# Designing a minibinder against a Nudix hydrolase domain

The target is a Nudix hydrolase domain-containing protein from Actinomycetes.

Target sequence: MKVAPVGVRESAIAMLSQWRAPDPAQDSLRHAVLAFLHARADACLRECEAGHITASTLVLDERGHVLLTLHPRLGRWVQLGGHCEDDHDIVAAALREATEESGIDNLLIDPELVAVHVHPVTCSLGVPTRHLDLQFVARAPAGAQITVSEESDDLQWWPPDALPPGTDHALRYLVDRAAQRA

Starting binder: NEEDEENEELMEVFADSLKKIIEYMDDEDVFNFIDFLLGFVEHEGSESFYEWFDDLAEEYPDYFDEFYRRR

Folding the sequences together gives this model.
């Protein structure tokens, strides 16, 4: 039996408790995710089938273009992200996933939470679950080289005002929030 | 008792969150959140959570009927 690192769950709780959500919908999601974190000691473990915390990162280059990966099962472009592991905190989890999926070793992640999203997903074992996703922004250094991971069909930079077809509401929201921070 | 009070607070937060999500977000976000609530209730397995979920579905029958139709 594996237990979530105390630092990841505690850091997510602390972050959401202190976060000033940008609008009423995000504030409602903040409260719901925070309540879930308090209710479930295993909230950050993928074994929590009710749902579990994930971390994702929208990576921007010097032009303000966003790095998206093509999800093989959904056929849809999304930001980089994944499950928490032995990470020290939630920002470390977001940075690790973005580094692994992009191949960029020196991403500069902003530790301030950008957005929260909840969505259904089917895990690798075919079990339906939900991701309660904490979303961050990171910057790539000029000239950074990207490398498509084995888990992705494609990895490309996209202009924020010309995102790929089929982009869902959550991604558009995250991109808009990231642009406001730039 | 302490556990019942904690569960009641959780249910109140979840219900209030759904209300705001319905008010401010599109239908897909609403269905995603209902799906999360169902998953949580099923995982907990508690009779009080199932009763609460049924009450919530009666409050928002159009959203819950459509949610189940999409499953």

All structures and effects on binding described here are computed by a model, not measured.

## Where the helices meet the target

The starting binder is the first template, the best design so far on which substitutions are made. What do L10M in its first helix and D35N and F40A in its second do?

Result: Predicted binding is far weaker, and the model cannot place the binder reliably. In the template, Leu10 rests on target Ala35, Asp35 forms a salt bridge with target Arg130, and Phe40 lies against target Phe36. Losing both a charge and an aromatic ring may remove too much support.

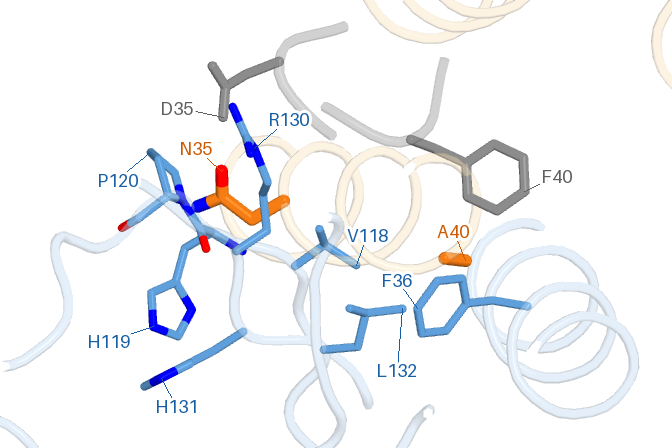
F40A and D35N overlaid on the template's pose, with old side chains gray, new ones orange, and target residues, including Phe36 and Arg130, blue. These views use one predicted model apiece and draw its polar contacts as dashes; the text counts only contacts that most of the models share.

How does the second helix take D29E, F40V and H43F?

Result: Computed binding drops sharply, leaving no dependable pose. Binder Asp29 only grazes the target, so the likelier causes are shrinking Phe40 and replacing polar His43 beside target Glu49 and Ala50.

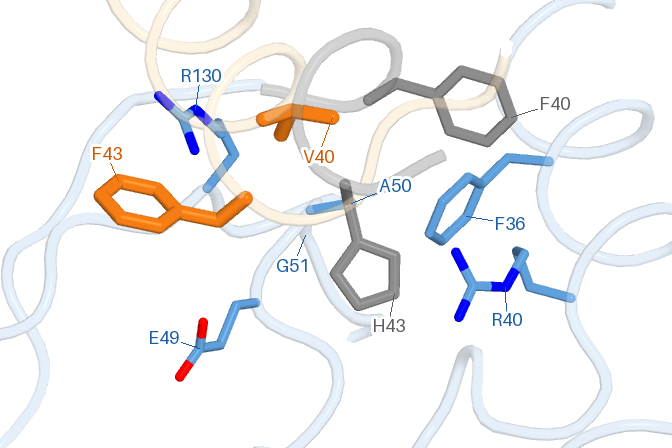
F40V and H43F overlaid on the template's pose, near target Phe36, Glu49 and Ala50.

What about F14S, N32L and E44A?

Result: The set is predicted to be very harmful, and the binder's position becomes uncertain. It removes a ring from target Ala32, an amide from beside target His119 and Pro120, and a salt bridge to target Arg40. Any of these could matter.

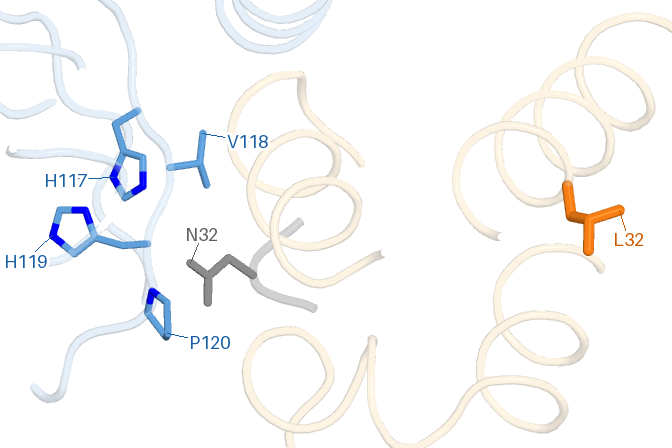
N32L overlaid on the template's pose, near target His119 and Pro120.

What follows from L10F, G39A and H43D?

Result: Predicted binding is stronger, and this design becomes the template. Binder Phe10 reaches beyond target Ala35 to His38 and Ala39. The methyl group added at binder position 39 meets target Ala50 and Arg130, and alanine also favors a helix more than glycine does. Binder Asp43 pairs with target Arg40, despite lying near negatively charged Glu49. All three may contribute.

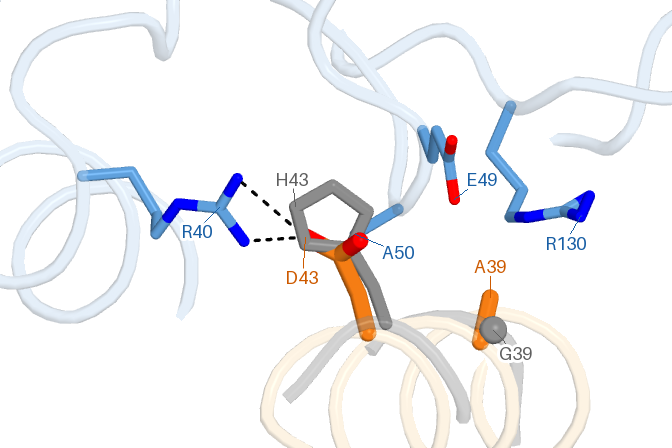
H43D and G39A beside target Arg40, Glu49, Ala50 and Arg130.

How does this template respond to S17D, Y24N and F40Y?

Result: The modelled interaction gets much weaker, with no trustworthy pose. Binder Ser17 normally hydrogen-bonds to the backbone of target Ser28, while binder Tyr24 covers target Pro24 and Ala25. A charge at the first site and a lost ring at the second are plausible costs, though Tyr40's share is unknown.

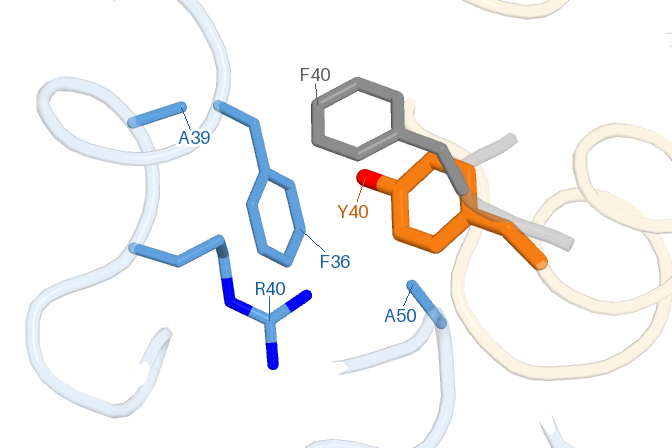
F40Y overlaid on the template's pose, near target Phe36, Ala39 and Arg40.

## The first helix and the loop

What happens with F10I and M11Q in the first helix and M25S in the loop?

Result: Computed binding goes up, and all three substitutions are kept. The contacts do not readily explain why: binder Ile10 and Ser25 touch less than their predecessors, and position 11 has no lasting contact either way. Packing shifts elsewhere, with binder Ile21 gaining target Ser28 and binder Phe14 losing target Ala35, among other changes.

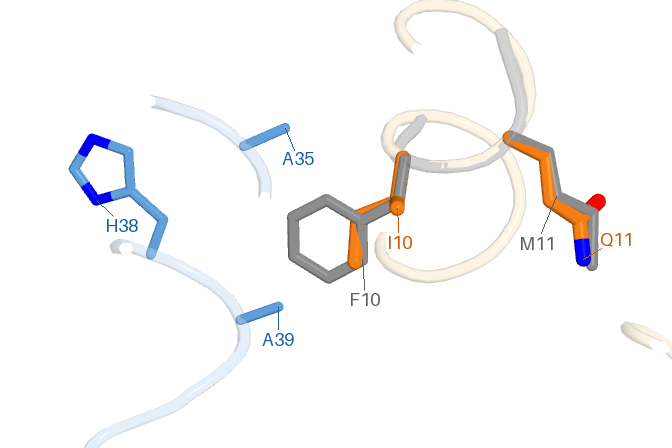
F10I and M11Q with target Ala35, His38 and Ala39.

Where do D26L in the loop and D35H and F36A in the second helix lead?

Result: Predicted binding is much weaker, and the model finds no convincing placement. Binder Phe36 ordinarily sits against a hydrophobic patch formed by target Phe36, Val118 and Leu132. Alanine probably leaves that patch uncovered, while D35H removes the acidic partner of target Arg130.

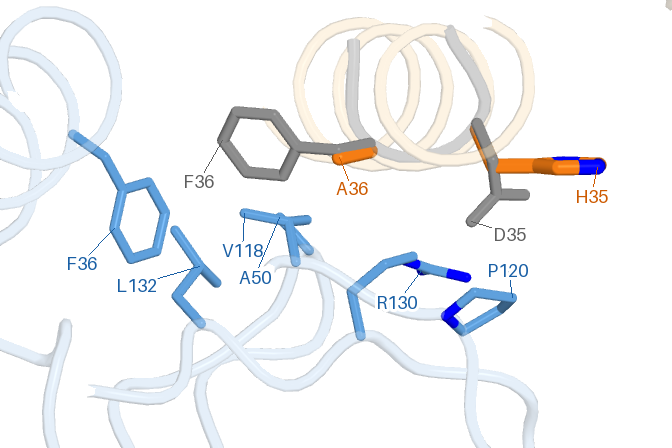
F36A and D35H overlaid on the template's pose, near target Phe36, Val118, Arg130 and Leu132.

What is the effect of E6F, I21L and D26N?

Result: The combination is predicted to be helpful and becomes the template. Unlike the glutamate it replaces, binder Phe6 lies against target His38 and Ala39. Binder Leu21 adds target Ala25 while keeping Ser28 and Leu29, and binder Asn26 turns a glancing contact with target His169 into a hydrogen bond. The gain may come from extending the interface in several places.

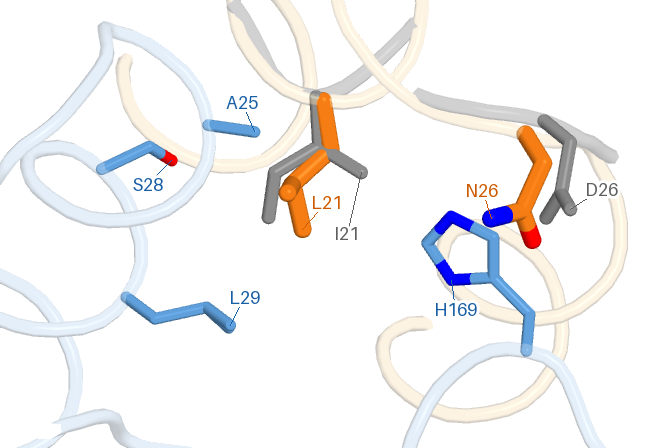
I21L and D26N beside target Ala25, Ser28, Leu29 and His169.

## Around target Ala32 and Phe36

How does a design with I10L, S17Q and F36W fare?

Result: Computed binding falls steeply. Binder Leu10 keeps the same partners, Gln17 adds target His31 and Ala32, and Trp36 gains a hydrogen bond to the backbone of target Ala50. Yet binder Phe6, Val13 and Asp35 each lose some packing, suggesting that the larger side chains disturb the surrounding fit.

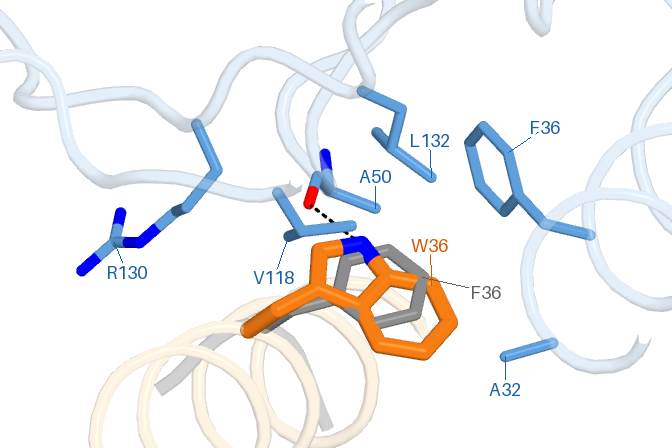
F36W among target Phe36, Ala50, Val118, Arg130 and Leu132.

What do I10W, F14Y and A39L bring?

Result: The modelled interaction gets far weaker. Binder Trp10 trades target Ala39 for His38, binder Tyr14 hydrogen-bonds to the backbone of target Phe36, and binder Leu39 reaches target Thr129. Meanwhile, binder Tyr24 and Phe40 lose some packing, so the added bulk may keep the helices from settling closely.

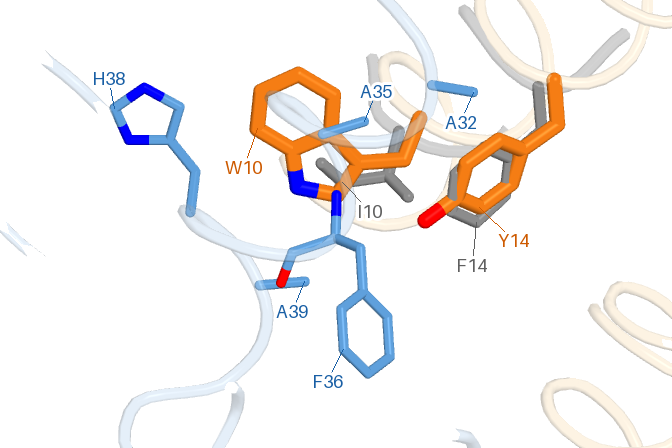
F14Y and I10W beside target Ala32, Ala35, Phe36 and His38.

What if F14Y comes with N32W and E44W instead?

Result: Predicted binding is weaker. Binder Trp32 spreads onto target His117 and His169, and binder Tyr14 repeats its backbone hydrogen bond. However, Trp44 gives up the salt bridge to target Arg40 for contact with target Ala39, and binder Ile10 loses its packing. The gains apparently do not cover the losses.

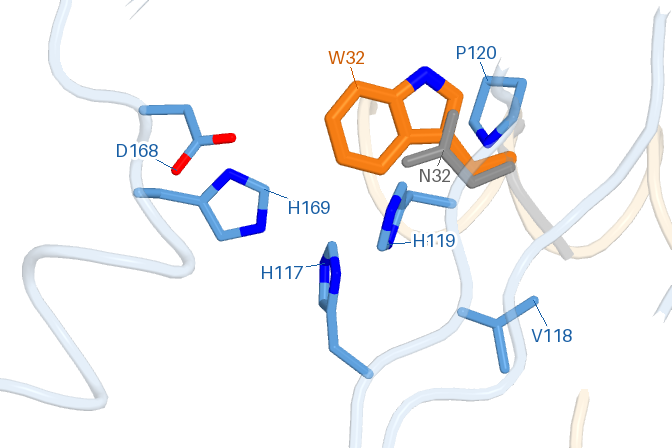
N32W beside target His117, His119, Pro120 and His169.

And F14Y with I10F and, in the third helix, D54E?

Result: Computed binding goes down. Binder Phe10 keeps isoleucine's partners, Tyr14 hydrogen-bonds to the backbone of target Ala32, and position 54 stays out of steady contact. Binder Val13, Asp35 and Phe40 lose some packing. Tyr14 has now appeared in three losing designs, but never alone, so its role remains uncertain.

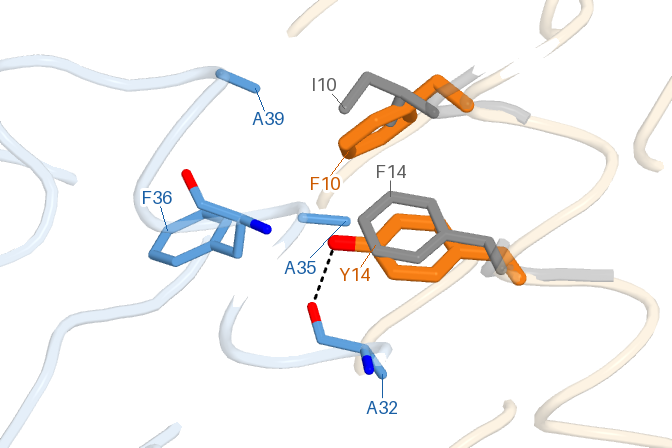
F14Y and I10F beside target Ala32, Ala35, Phe36 and Ala39.

## The second helix and its neighbors

What comes of F6W, F40Y and D43R?

Result: Together they are predicted to be harmful. Binder Arg43 pairs with target Glu49 but now faces the like charge of target Arg40, reversing aspartate's arrangement. Binder Trp6 loses target His38, and binder Tyr40 retains only target Phe36. Either the charge reversal or the thinner packing could be responsible.

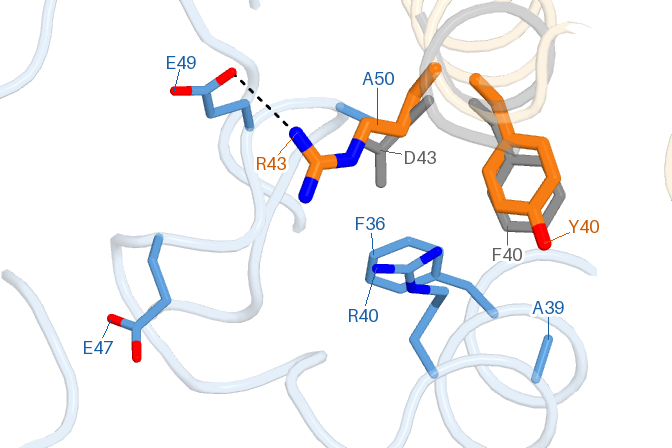
F40Y and D43R beside target Phe36, Arg40, Glu49 and Ala50.

How do F36M, A39L and E44K change things?

Result: Predicted binding is far weaker. Binder Met36 keeps target Val118 and Leu132 but loses target Phe36, while binder Leu39 shifts from target Arg130 to Thr129. Lysine at binder position 44 cannot form the salt bridge to target Arg40. Lost aromatic packing and lost charge pairing probably compound each other.

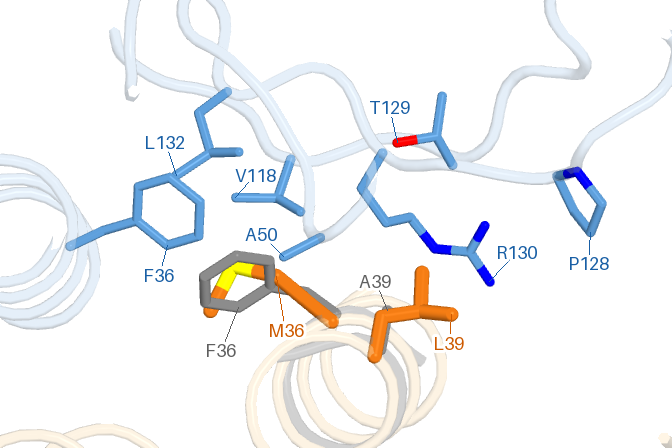
F36M and A39L among target Phe36, Val118, Thr129, Arg130 and Leu132.

What does F36M do alongside N32Q and E44D?

Result: The modelled interaction gets weaker. Binder Gln32 keeps the same neighbors, but Met36 now misses target Leu132. Binder Asp44 retains its charge yet loses target Arg40, which suggests that this salt bridge needs glutamate's extra length.

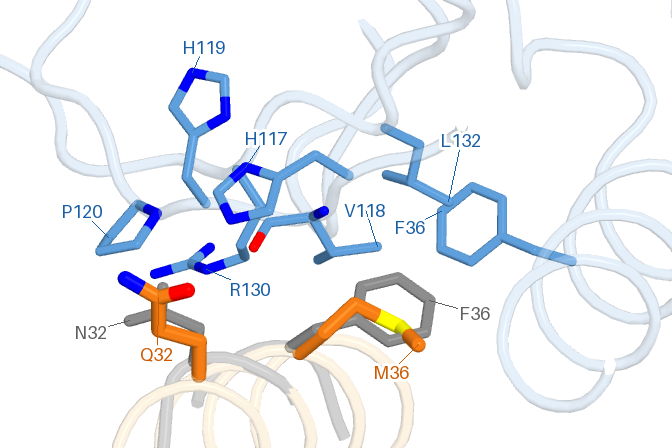
F36M and N32Q beside target Phe36, Val118, His119, Pro120 and Leu132.

How does the template take I10F, V13L and F40Y?

Result: Computed binding goes down a long way. Binder Phe10 picks up target His38 as binder Phe6 loses it, hinting that the rings compete for space. Binder Leu13 also loses target His31, and binder Tyr40 loses target Ala39.

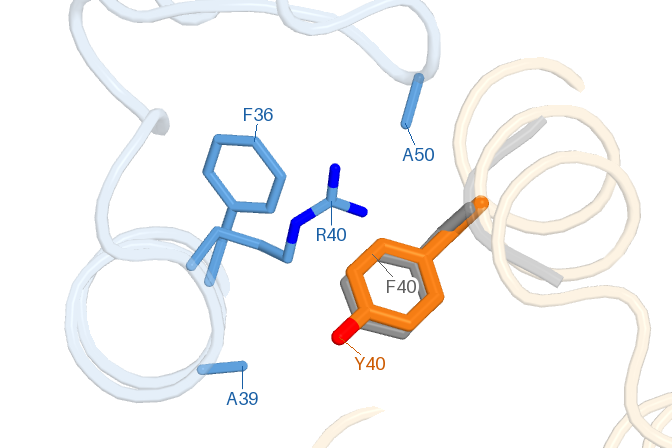
F40Y beside target Phe36, Ala39, Arg40 and Ala50.

What happens when F40Y accompanies F6M and A39S?

Result: The set is predicted to be harmless, with little change, and the template stays. Binder Met6 and Tyr40 pack less extensively, but Ser39 hydrogen-bonds to target Arg130 and the backbone of target Ala50, perhaps compensating. Tyr40 can therefore be tolerated in some company.

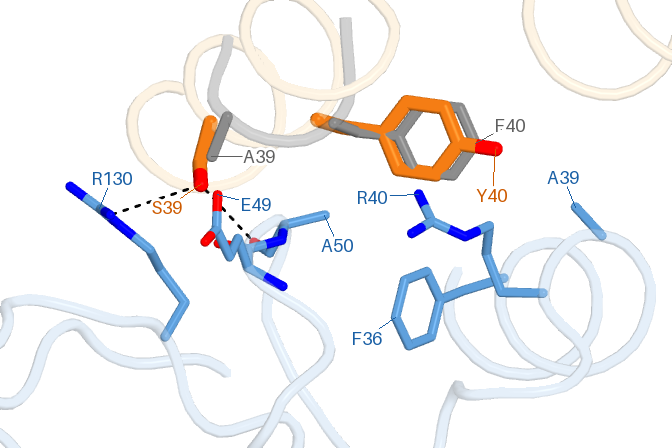
F40Y and A39S beside target Phe36, Ala50 and Arg130.

## The whole interface

The best design is the one completed by E6F, I21L and D26N. Relative to the start, it also carries L10I, M11Q, M25S, G39A and H43D. Its predicted binding is far stronger, and its interface is modelled with confidence.

Final binder: NEEDEFNEEIQEVFADSLKKLIEYSNDEDVFNFIDFLLAFVEDEGSESFYEWFDDLAEEYPDYFDEFYRRR

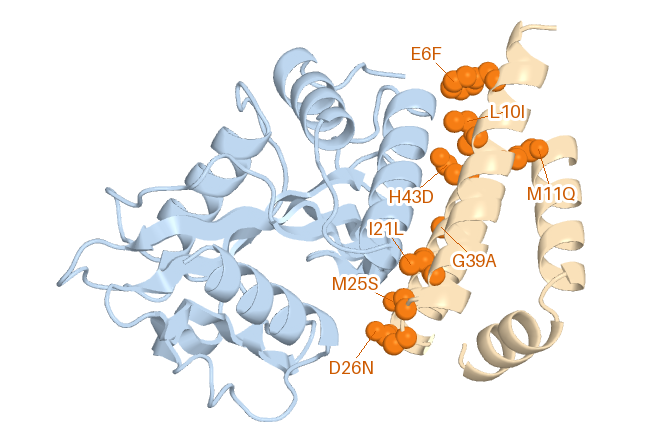
The final complex, with the target pale blue, the binder pale orange, and side chains that differ from the start as orange spheres.

Because the substitutions come in groups, preferences at single positions are inferences. Along the binder's first helix, the predictions favor a fitted hydrophobic face: Phe6, Ile10, Val13, Phe14, Leu21 and Tyr24 follow the target's helical surface from Ala39 back to Pro24. Small polar binder residues supply hydrogen bonds, Ser17 to target Ser28 and the loop's Asn26 to target His169.

On the second helix, they favor binder Phe36 against target Phe36, Val118 and Leu132, with an aromatic ring at binder position 40 and a small side chain at 39. Acidic residues suit the target's arginines: binder Asp35 pairs with target Arg130, and binder Asp43 and Glu44 with target Arg40.

The predictions disfavor designs that strip away the central rings, remove or reverse those charges, shorten Glu44, or add bulk at binder positions 13, 14, 17, 36 and 39. A new contact appears worthwhile only when the surrounding fit survives.